Side-chain replacements in a minibinder against an IS200-like transposase domain

A histidine set among leucine, threonine and methionine side chains marks the binding site on this target, a transposase IS200-like domain-containing protein from Planctomycetota. The binder is a helical miniprotein of 67 residues. All structures and changes in binding described here are computed, not measured.

Target sequence: MNKRTQFDDRRYVHFVTFSCYGNRTYLDHDGAKRRLLGALNHELMRHEAICVGFVIMPDHVHALVWFHRIGELSAFMRDWKRSSSRSIKQFLLEQSQYAKMFSKEDPLWQKHYYSFEIESEEKIEEKLTYMHMNPVKKGLADRITDWSWSSARYYVLGKSVGVPVGWPRM

Starting binder: MPKGGFLYKIQVEFIEFLLELARVTDPEEREKIKKKARKKLKEYAPQLKDASKVTKELYKELQEEVK

Predicted structure:
Amino acid sequence: MNKRTQFDDRRYVHFVTFSCYGNRTYLDHDGAKRRLLGALNHELMRHEAICVGFVIMPDHVHALVWFHRIGELSAFMRDWKRSSSRSIKQFLLEQSQYAKMFSKEDPLWQKHYYSFEIESEEKIEEKLTYMHMNPVKKGLADRITDWSWSSARYYVLGKSVGVPVGWPRM
Amino acid sequence: MPKGGFLYKIQVEFIEFLLELARVTDPEEREKIKKKARKKLKEYAPQLKDASKVTKELYKELQEEVK
């Protein structure tokens, strides 16, 4: 492995995870999930980024993101979490079932996010499998492609998944 | 689809066959699934040299399941 080339001048794929405040299932409503993906699409364009994969779980999100420019991750994550928080909170406060779970003063998201740099296509595939299997392991779907709130349908069926999905430009 | 994305598609298809065979009990439906799986195993065999270790292991597991 050429460590110098991989380390110094490579734009890694980033695997990120962030969760709803208090491990609440704020993303259980499809409207919240649609708003999360709308915000993702907007921020991908602003940051010249590619979504390599994602899964939306009722209480947390995983994504694989690649940036044309080095050093974009923290700004991207701040912008995505901030805009999605505003959009989703406003929506959920209008839904009576969710309004009792949520004070307008509570944050939508747990503070911080976890990230991990992905250095190879094999690791990308491992994380895609991890993300896409999550709904099956949690009993939300029988098949990977039955959960419409992940990138699985793009990769396996060639279907649109609510946000453009692509492979990183390496 | 880029080559890396296509190799991932192969991995997922093998996983999906194994999951389906794990939950479907009707013999006629199982045989339909097995026939589709055998066709895909044959179709994808040339690409296995480029596939991840996990995909190669899934190929062998699915191959055994559909014998």

That histidine is target H132, which hydrogen bonds to Y8 on the binder's first helix. This helix runs from target E125 and T129, past the nonpolar I144 and V156, to a loop carrying D142 and R143. The binder's N-terminal loop lies against target Y155 and W167. Each variant is made from and compared with the reference, meaning the best design so far, initially the starting binder.

Q11K+L48M is predicted to boost binding greatly. On the first helix, lysine 11 keeps the glutamine's hydrogen bond to target T129 and adds a salt bridge to target E125. Binder position 48, on the second helix, has no stable contact with either side chain, so the new charge pair is the likelier cause, though it is not tested alone. This variant becomes the reference.

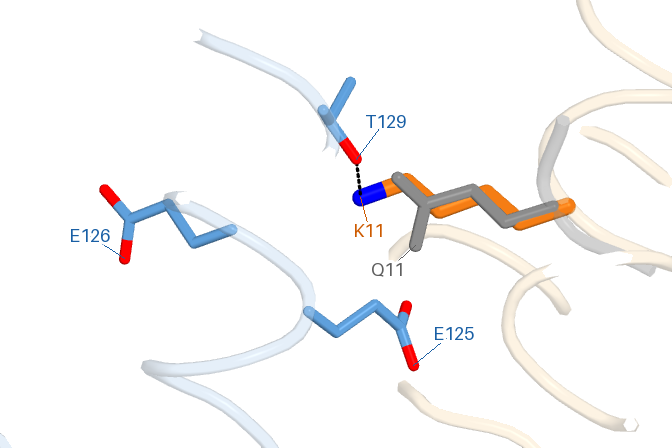
Q11K beside target E125, E126 and T129, with the old side chain gray, the new one orange and target residues blue. In every panel, a dashed line is a polar contact in that particular model; the text counts only contacts that most of the models share.

I15N+E16Q is predicted to diminish binding sharply, and the complex cannot be modelled reliably. In the reference, binder I15 grazes target T129, M133 and I144, while binder E16 accepts a hydrogen bond from the I144 backbone. Putting an amide beside nonpolar groups and neutralizing the acid could both be costly.

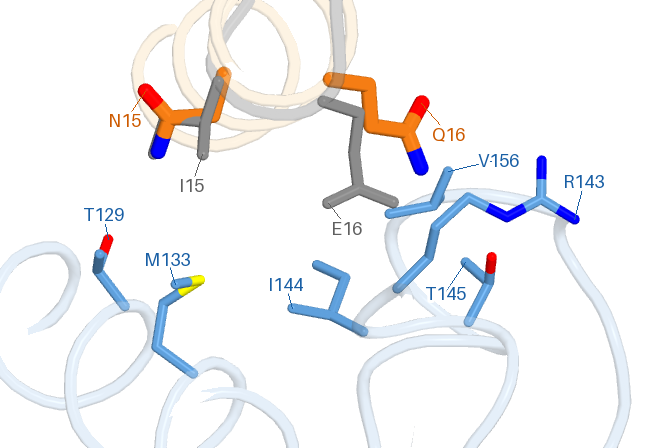
I15N+E16Q with target T129, M133, R143, I144, T145 and V156.

E16Q+K53I is also predicted to diminish binding by a wide margin. Binder Q16 still rests on target I144, but loses the backbone hydrogen bond and the contact with target R143. Since position 53, on the binder's third helix, makes no lasting contact before or after, the result suggests that position 16 needs its carboxylate.

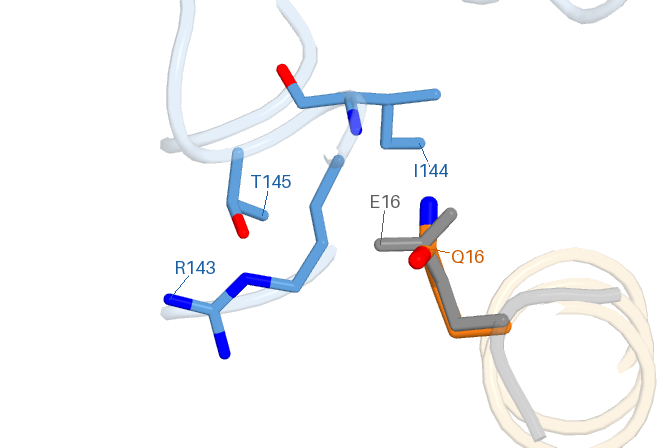
E16Q next to target R143, I144 and T145.

With M1L+I15Y, predicted binding is greatly diminished. The binder's first residue moves from target Y155 to Y154, and the tyrosine at 15 only brushes target M133. Binder K11 also loses its salt bridge, so the bulky ring may disturb how the helix sits while adding little packing of its own.

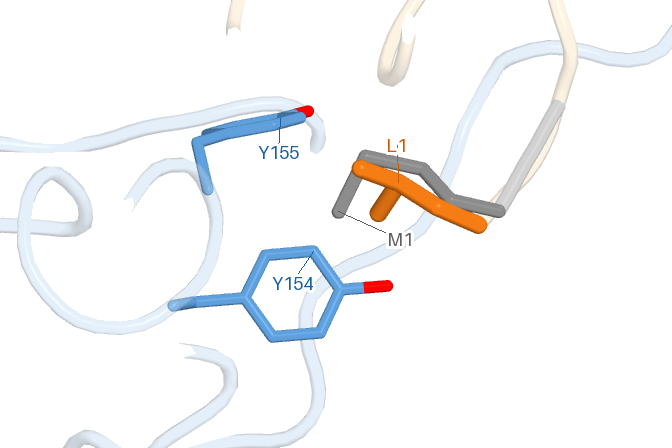
M1L near target Y154 and Y155.

Y8N+K11H is predicted to diminish binding severely. Binder Y8 lies against target E125, L128, T129, H132 and Y155, hydrogen bonding to H132 and the L128 backbone, and the small asparagine keeps none of this. Binder H11 retains the bond to target T129 but not the salt bridge. The binder shifts, bringing its F6 and L7 onto the target, evidently without making up the loss.

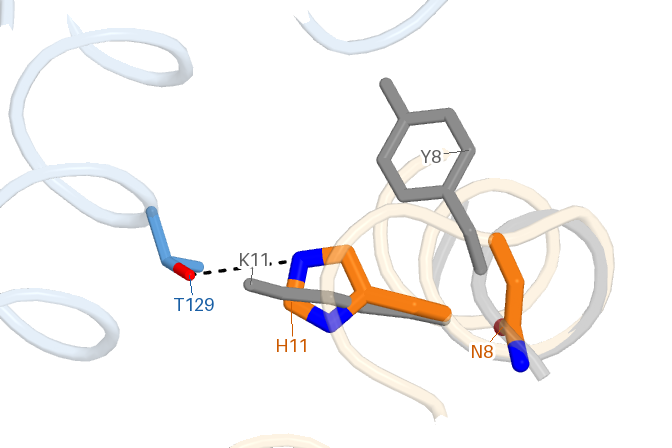
Y8N+K11H with target T129, the old binder superimposed on the new pose.

The pair P2W+G4Y is predicted to diminish binding considerably. Tyrosine 4, at the start of the first helix, reaches target E121 and W167, which the glycine hardly meets. However, tryptophan 2 gives up the proline's packing on W167, and binder K11 and E16 lose some packing too. Extra aromatic surface here seems a poor trade for the existing fit.

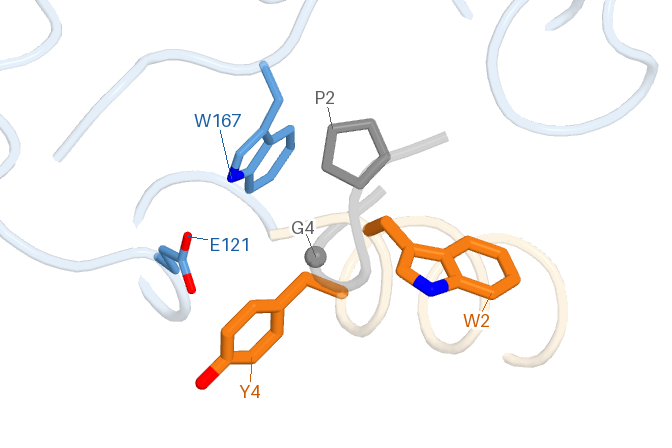
P2W+G4Y beside target E121 and W167.

M1Y+G5L is predicted to diminish binding steeply, leaving no trustworthy bound structure. In the reference, binder M1 leans on target Y155, and binder G5 lightly touches target Y155 and W167. Leucine may be too large for the space beside those rings, although the tyrosine could share the blame.

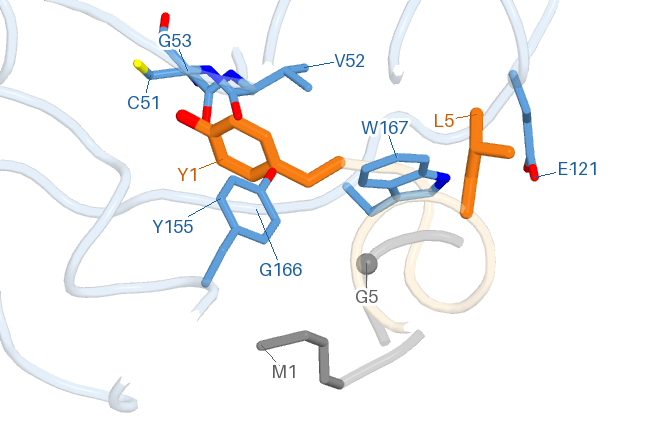
M1Y+G5L laid onto the reference pose, with target residues including E121, Y155, G166 and W167.

For P2V+E16R, the prediction is strongly diminished binding, with no dependable placement of the binder. The valine replaces the proline that sits on target W167. The arginine puts a positive charge near target R143 and cannot accept the hydrogen bond from the target I144 backbone, which plausibly makes it a mismatch on both grounds.

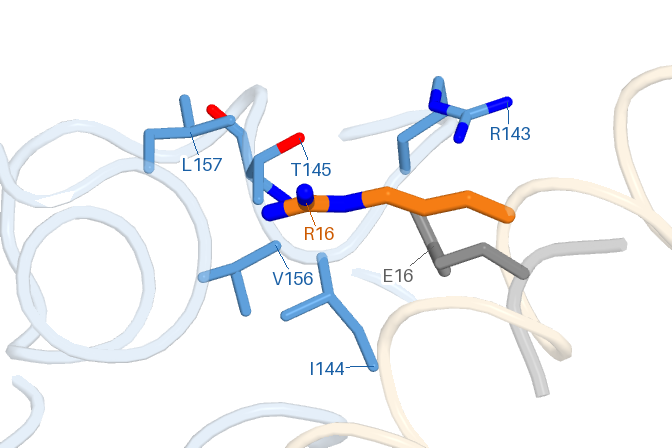
E16R laid onto the reference pose, near target R143, I144, T145, V156 and L157.

E16K+E20R is predicted to diminish binding drastically, and again the bound arrangement is uncertain. Binder E20 has no persistent contact in the reference, but lies a helical turn from position 16. Reversing both charges presents a positive patch to target R143, so repulsion is a reasonable inference.

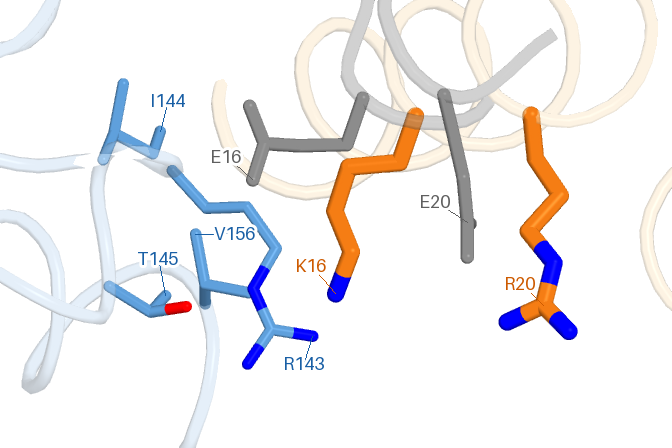
E16K+E20R with target R143, I144, T145 and V156.

E16D+K56R is predicted to boost binding. Aspartate keeps the glutamate's contacts with target R143 and I144 and adds hydrogen bonds to the backbone and side chain of target T145. The shorter acid appears to fit this spot more closely. Nearby, binder I15 settles on target I144, binder E20 meets target R143, and binder L19 trades target M133 for V136. Position 56, on the third helix, forms no regular contact either way. Both replacements carry forward in the new reference.

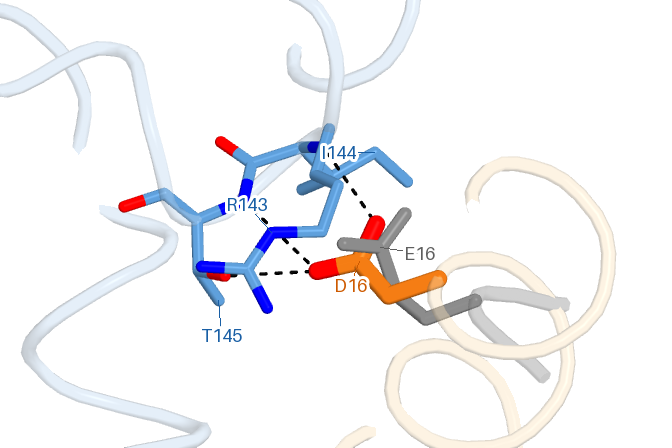
E16D against target R143, I144 and T145.

Y8I+K11E is predicted to diminish binding. Isoleucine 8 finds packing on target E125, L128, Y155 and W167, but has no hydroxyl to bond with H132 or the L128 backbone. Glutamate 11 still bonds to target T129, yet now faces the like charge of E125. Either change could account for the decline.

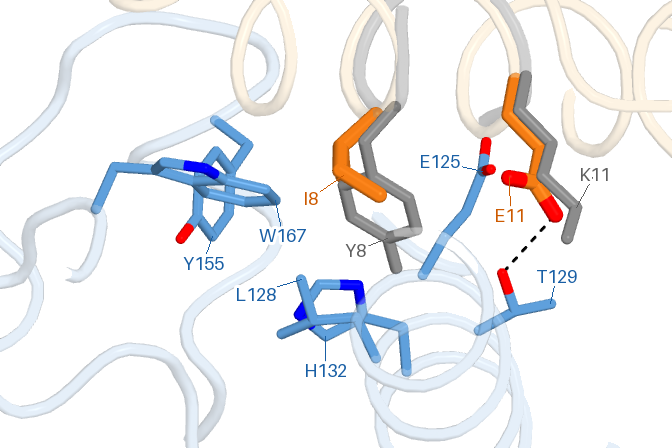
Y8I+K11E among target E125, L128, T129, H132, Y155 and W167.

K11R+V12I leaves predicted binding essentially unchanged. Arginine reproduces the lysine's salt bridge to target E125 and hydrogen bond to T129, while isoleucine covers target I144 and V156 as valine does. Both conservative replacements seem tolerated, but neither is carried forward.

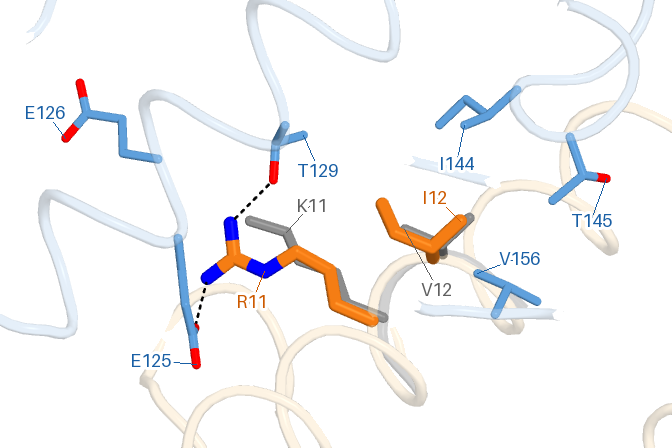
K11R+V12I with target E125, E126, T129, I144, T145 and V156.

G5I+V12Q is predicted to diminish binding heavily, and no convincing complex emerges. Judging from the reference, glutamine 12 would bring a polar amide to the nonpolar target pair I144 and V156. The branched isoleucine 5 might also crowd target Y155 and W167, as suspected for leucine.

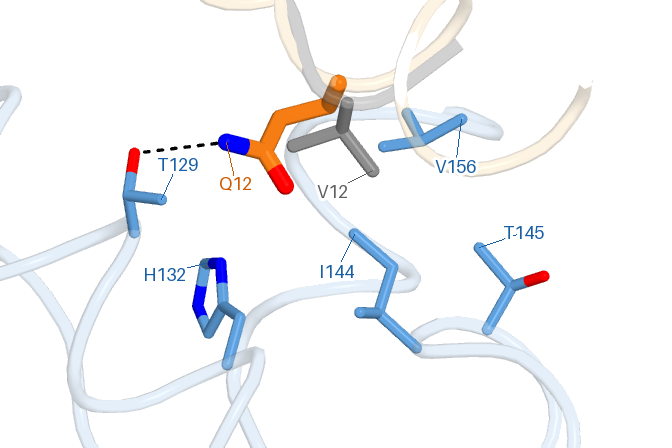
V12Q near target T129, H132, I144, T145 and V156.

Combining K11R+V12W is predicted to diminish binding greatly. Tryptophan 12 touches target M133 as well as I144 and V156, but the binder shifts, and its K9, I15 and D16 lose contacts with target V156, I144 and R143, respectively. Because K11R is tolerated alongside isoleucine 12, the tryptophan's bulk is the probable cause.

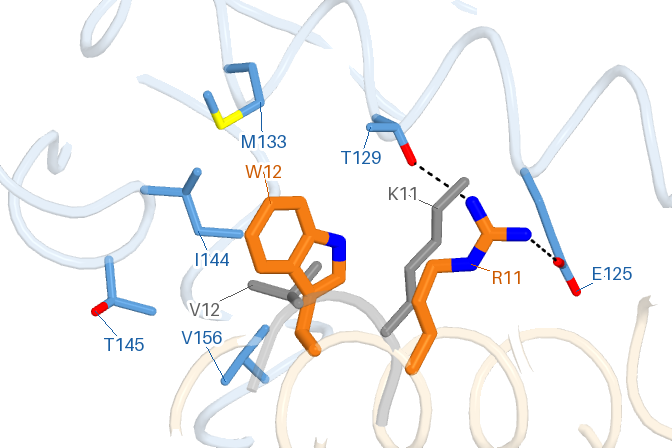
K11R+V12W beside target E125, T129, M133, I144, T145 and V156.

G5A+V66A is predicted to boost binding. The methyl group of alanine 5 nestles against target Y155 and W167, which glycine only skims, although binder M1 loses its contact with Y155. Alanine also favors a helix more than glycine does. Position 66, on the third helix, has no sustained target contact, so G5A is the more plausible contributor. The variant becomes the reference, with both replacements kept.

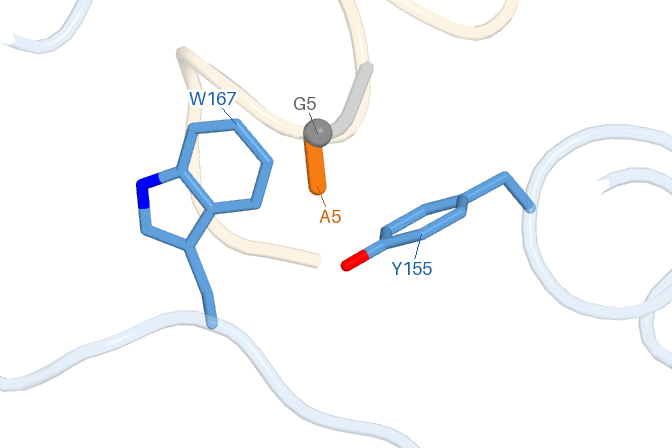
G5A next to target Y155 and W167.

K9R+R23Q is predicted to diminish binding sharply. Binder K9 donates a hydrogen bond to the backbone of target V156, whereas arginine simply lies against Y155 and V156. Farther along the first helix, glutamine 23 bonds to the backbone of target D142 but cannot keep the arginine's salt bridge. Both positions still touch the target, suggesting that the particular polar interactions matter more than contact alone.

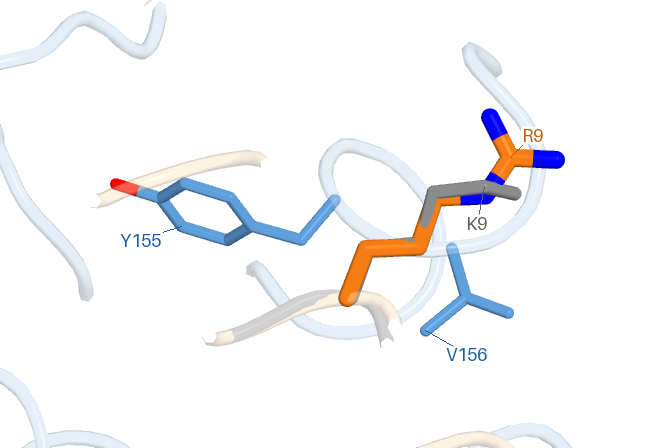
K9R alongside target Y155 and V156.

With E20Q+R23H, predicted binding is diminished. In the current reference, binder E20 and R23 form salt bridges with target R143 and D142, respectively. Glutamine 20 keeps only the packing, and histidine 23 makes no stable contact. Binder D16 takes over the pairing with R143 but lets go of target I144, and binder K11 loses its salt bridge, so the cost may extend beyond the replaced positions.

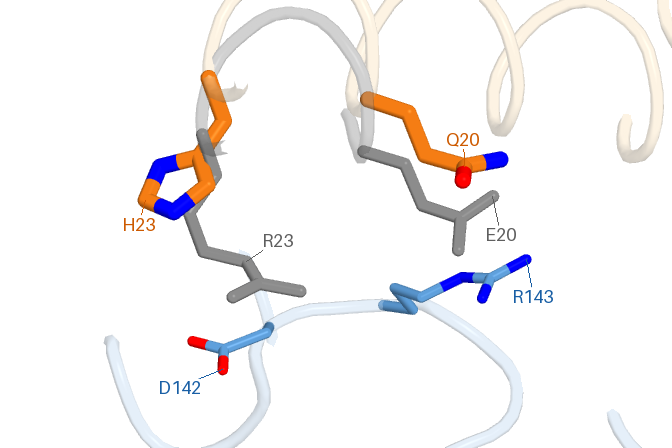
E20Q+R23H with target D142 and R143.

Y8W+D16P is predicted to diminish binding severely, and the binder cannot be placed with confidence. Tryptophan is larger than tyrosine and lacks the hydroxyl used at target H132 and L128. Proline removes the carboxylate that bonds to target I144 and T145, and may kink the helix as well. Their effects cannot be separated here.

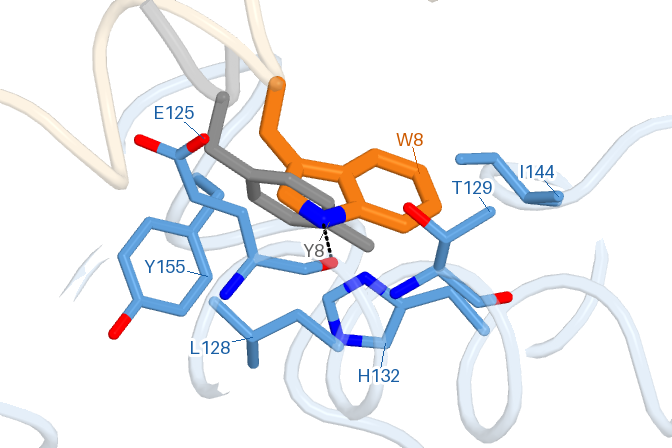
Y8W among target E125, L128, T129, H132, I144 and Y155.

The best design overall is the G5A+V66A variant, which carries G5A+Q11K+E16D+L48M+K56R+V66A relative to the start. Together these replacements are predicted to boost binding greatly, and the interface is modelled with confidence.

Best design: MPKGAFLYKIKVEFIDFLLELARVTDPEEREKIKKKARKKLKEYAPQMKDASKVTRELYKELQEEAK

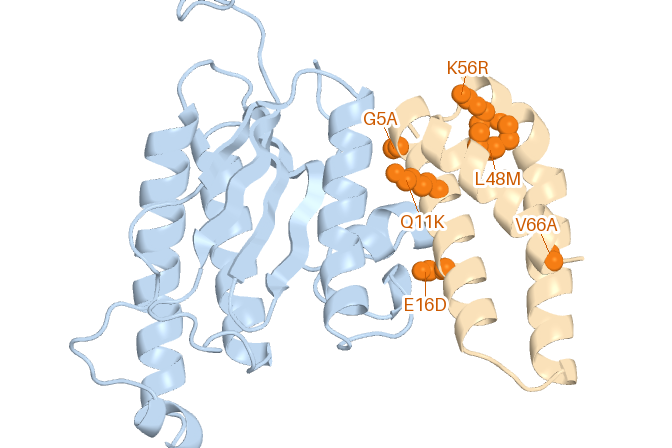
The whole final complex, with the target pale blue, the binder pale orange and side chains that differ from the start as orange spheres.

For this target, the predictions favor a binder whose first helix carries most of the interface through well-placed polar groups. They favor tyrosine at binder position 8, bonding to target H132 and the L128 backbone, and an acid at 16, preferably aspartate, for target I144 and T145. Complementary charges lie on either side: lysine or arginine at 11 for target E125, glutamate at 20 for target R143, and arginine at 23 for target D142. Lysine at 9 holds the backbone of target V156.

The favored nonpolar side chains are modest in size: proline at 2 and alanine at 5 against the target's aromatic rings, valine or isoleucine at 12 on target I144 and V156, and isoleucine at 15, with the unvaried leucine at 19 on target V136. Since the replacements come in pairs, each single-position preference remains an inference. On that basis, the predictions argue against bulky residues at 2, 4 and 5, polar or large aromatic residues at 12 and 15, losing the tyrosine at 8, an acid at 11, and a neutral or positive side chain at 16.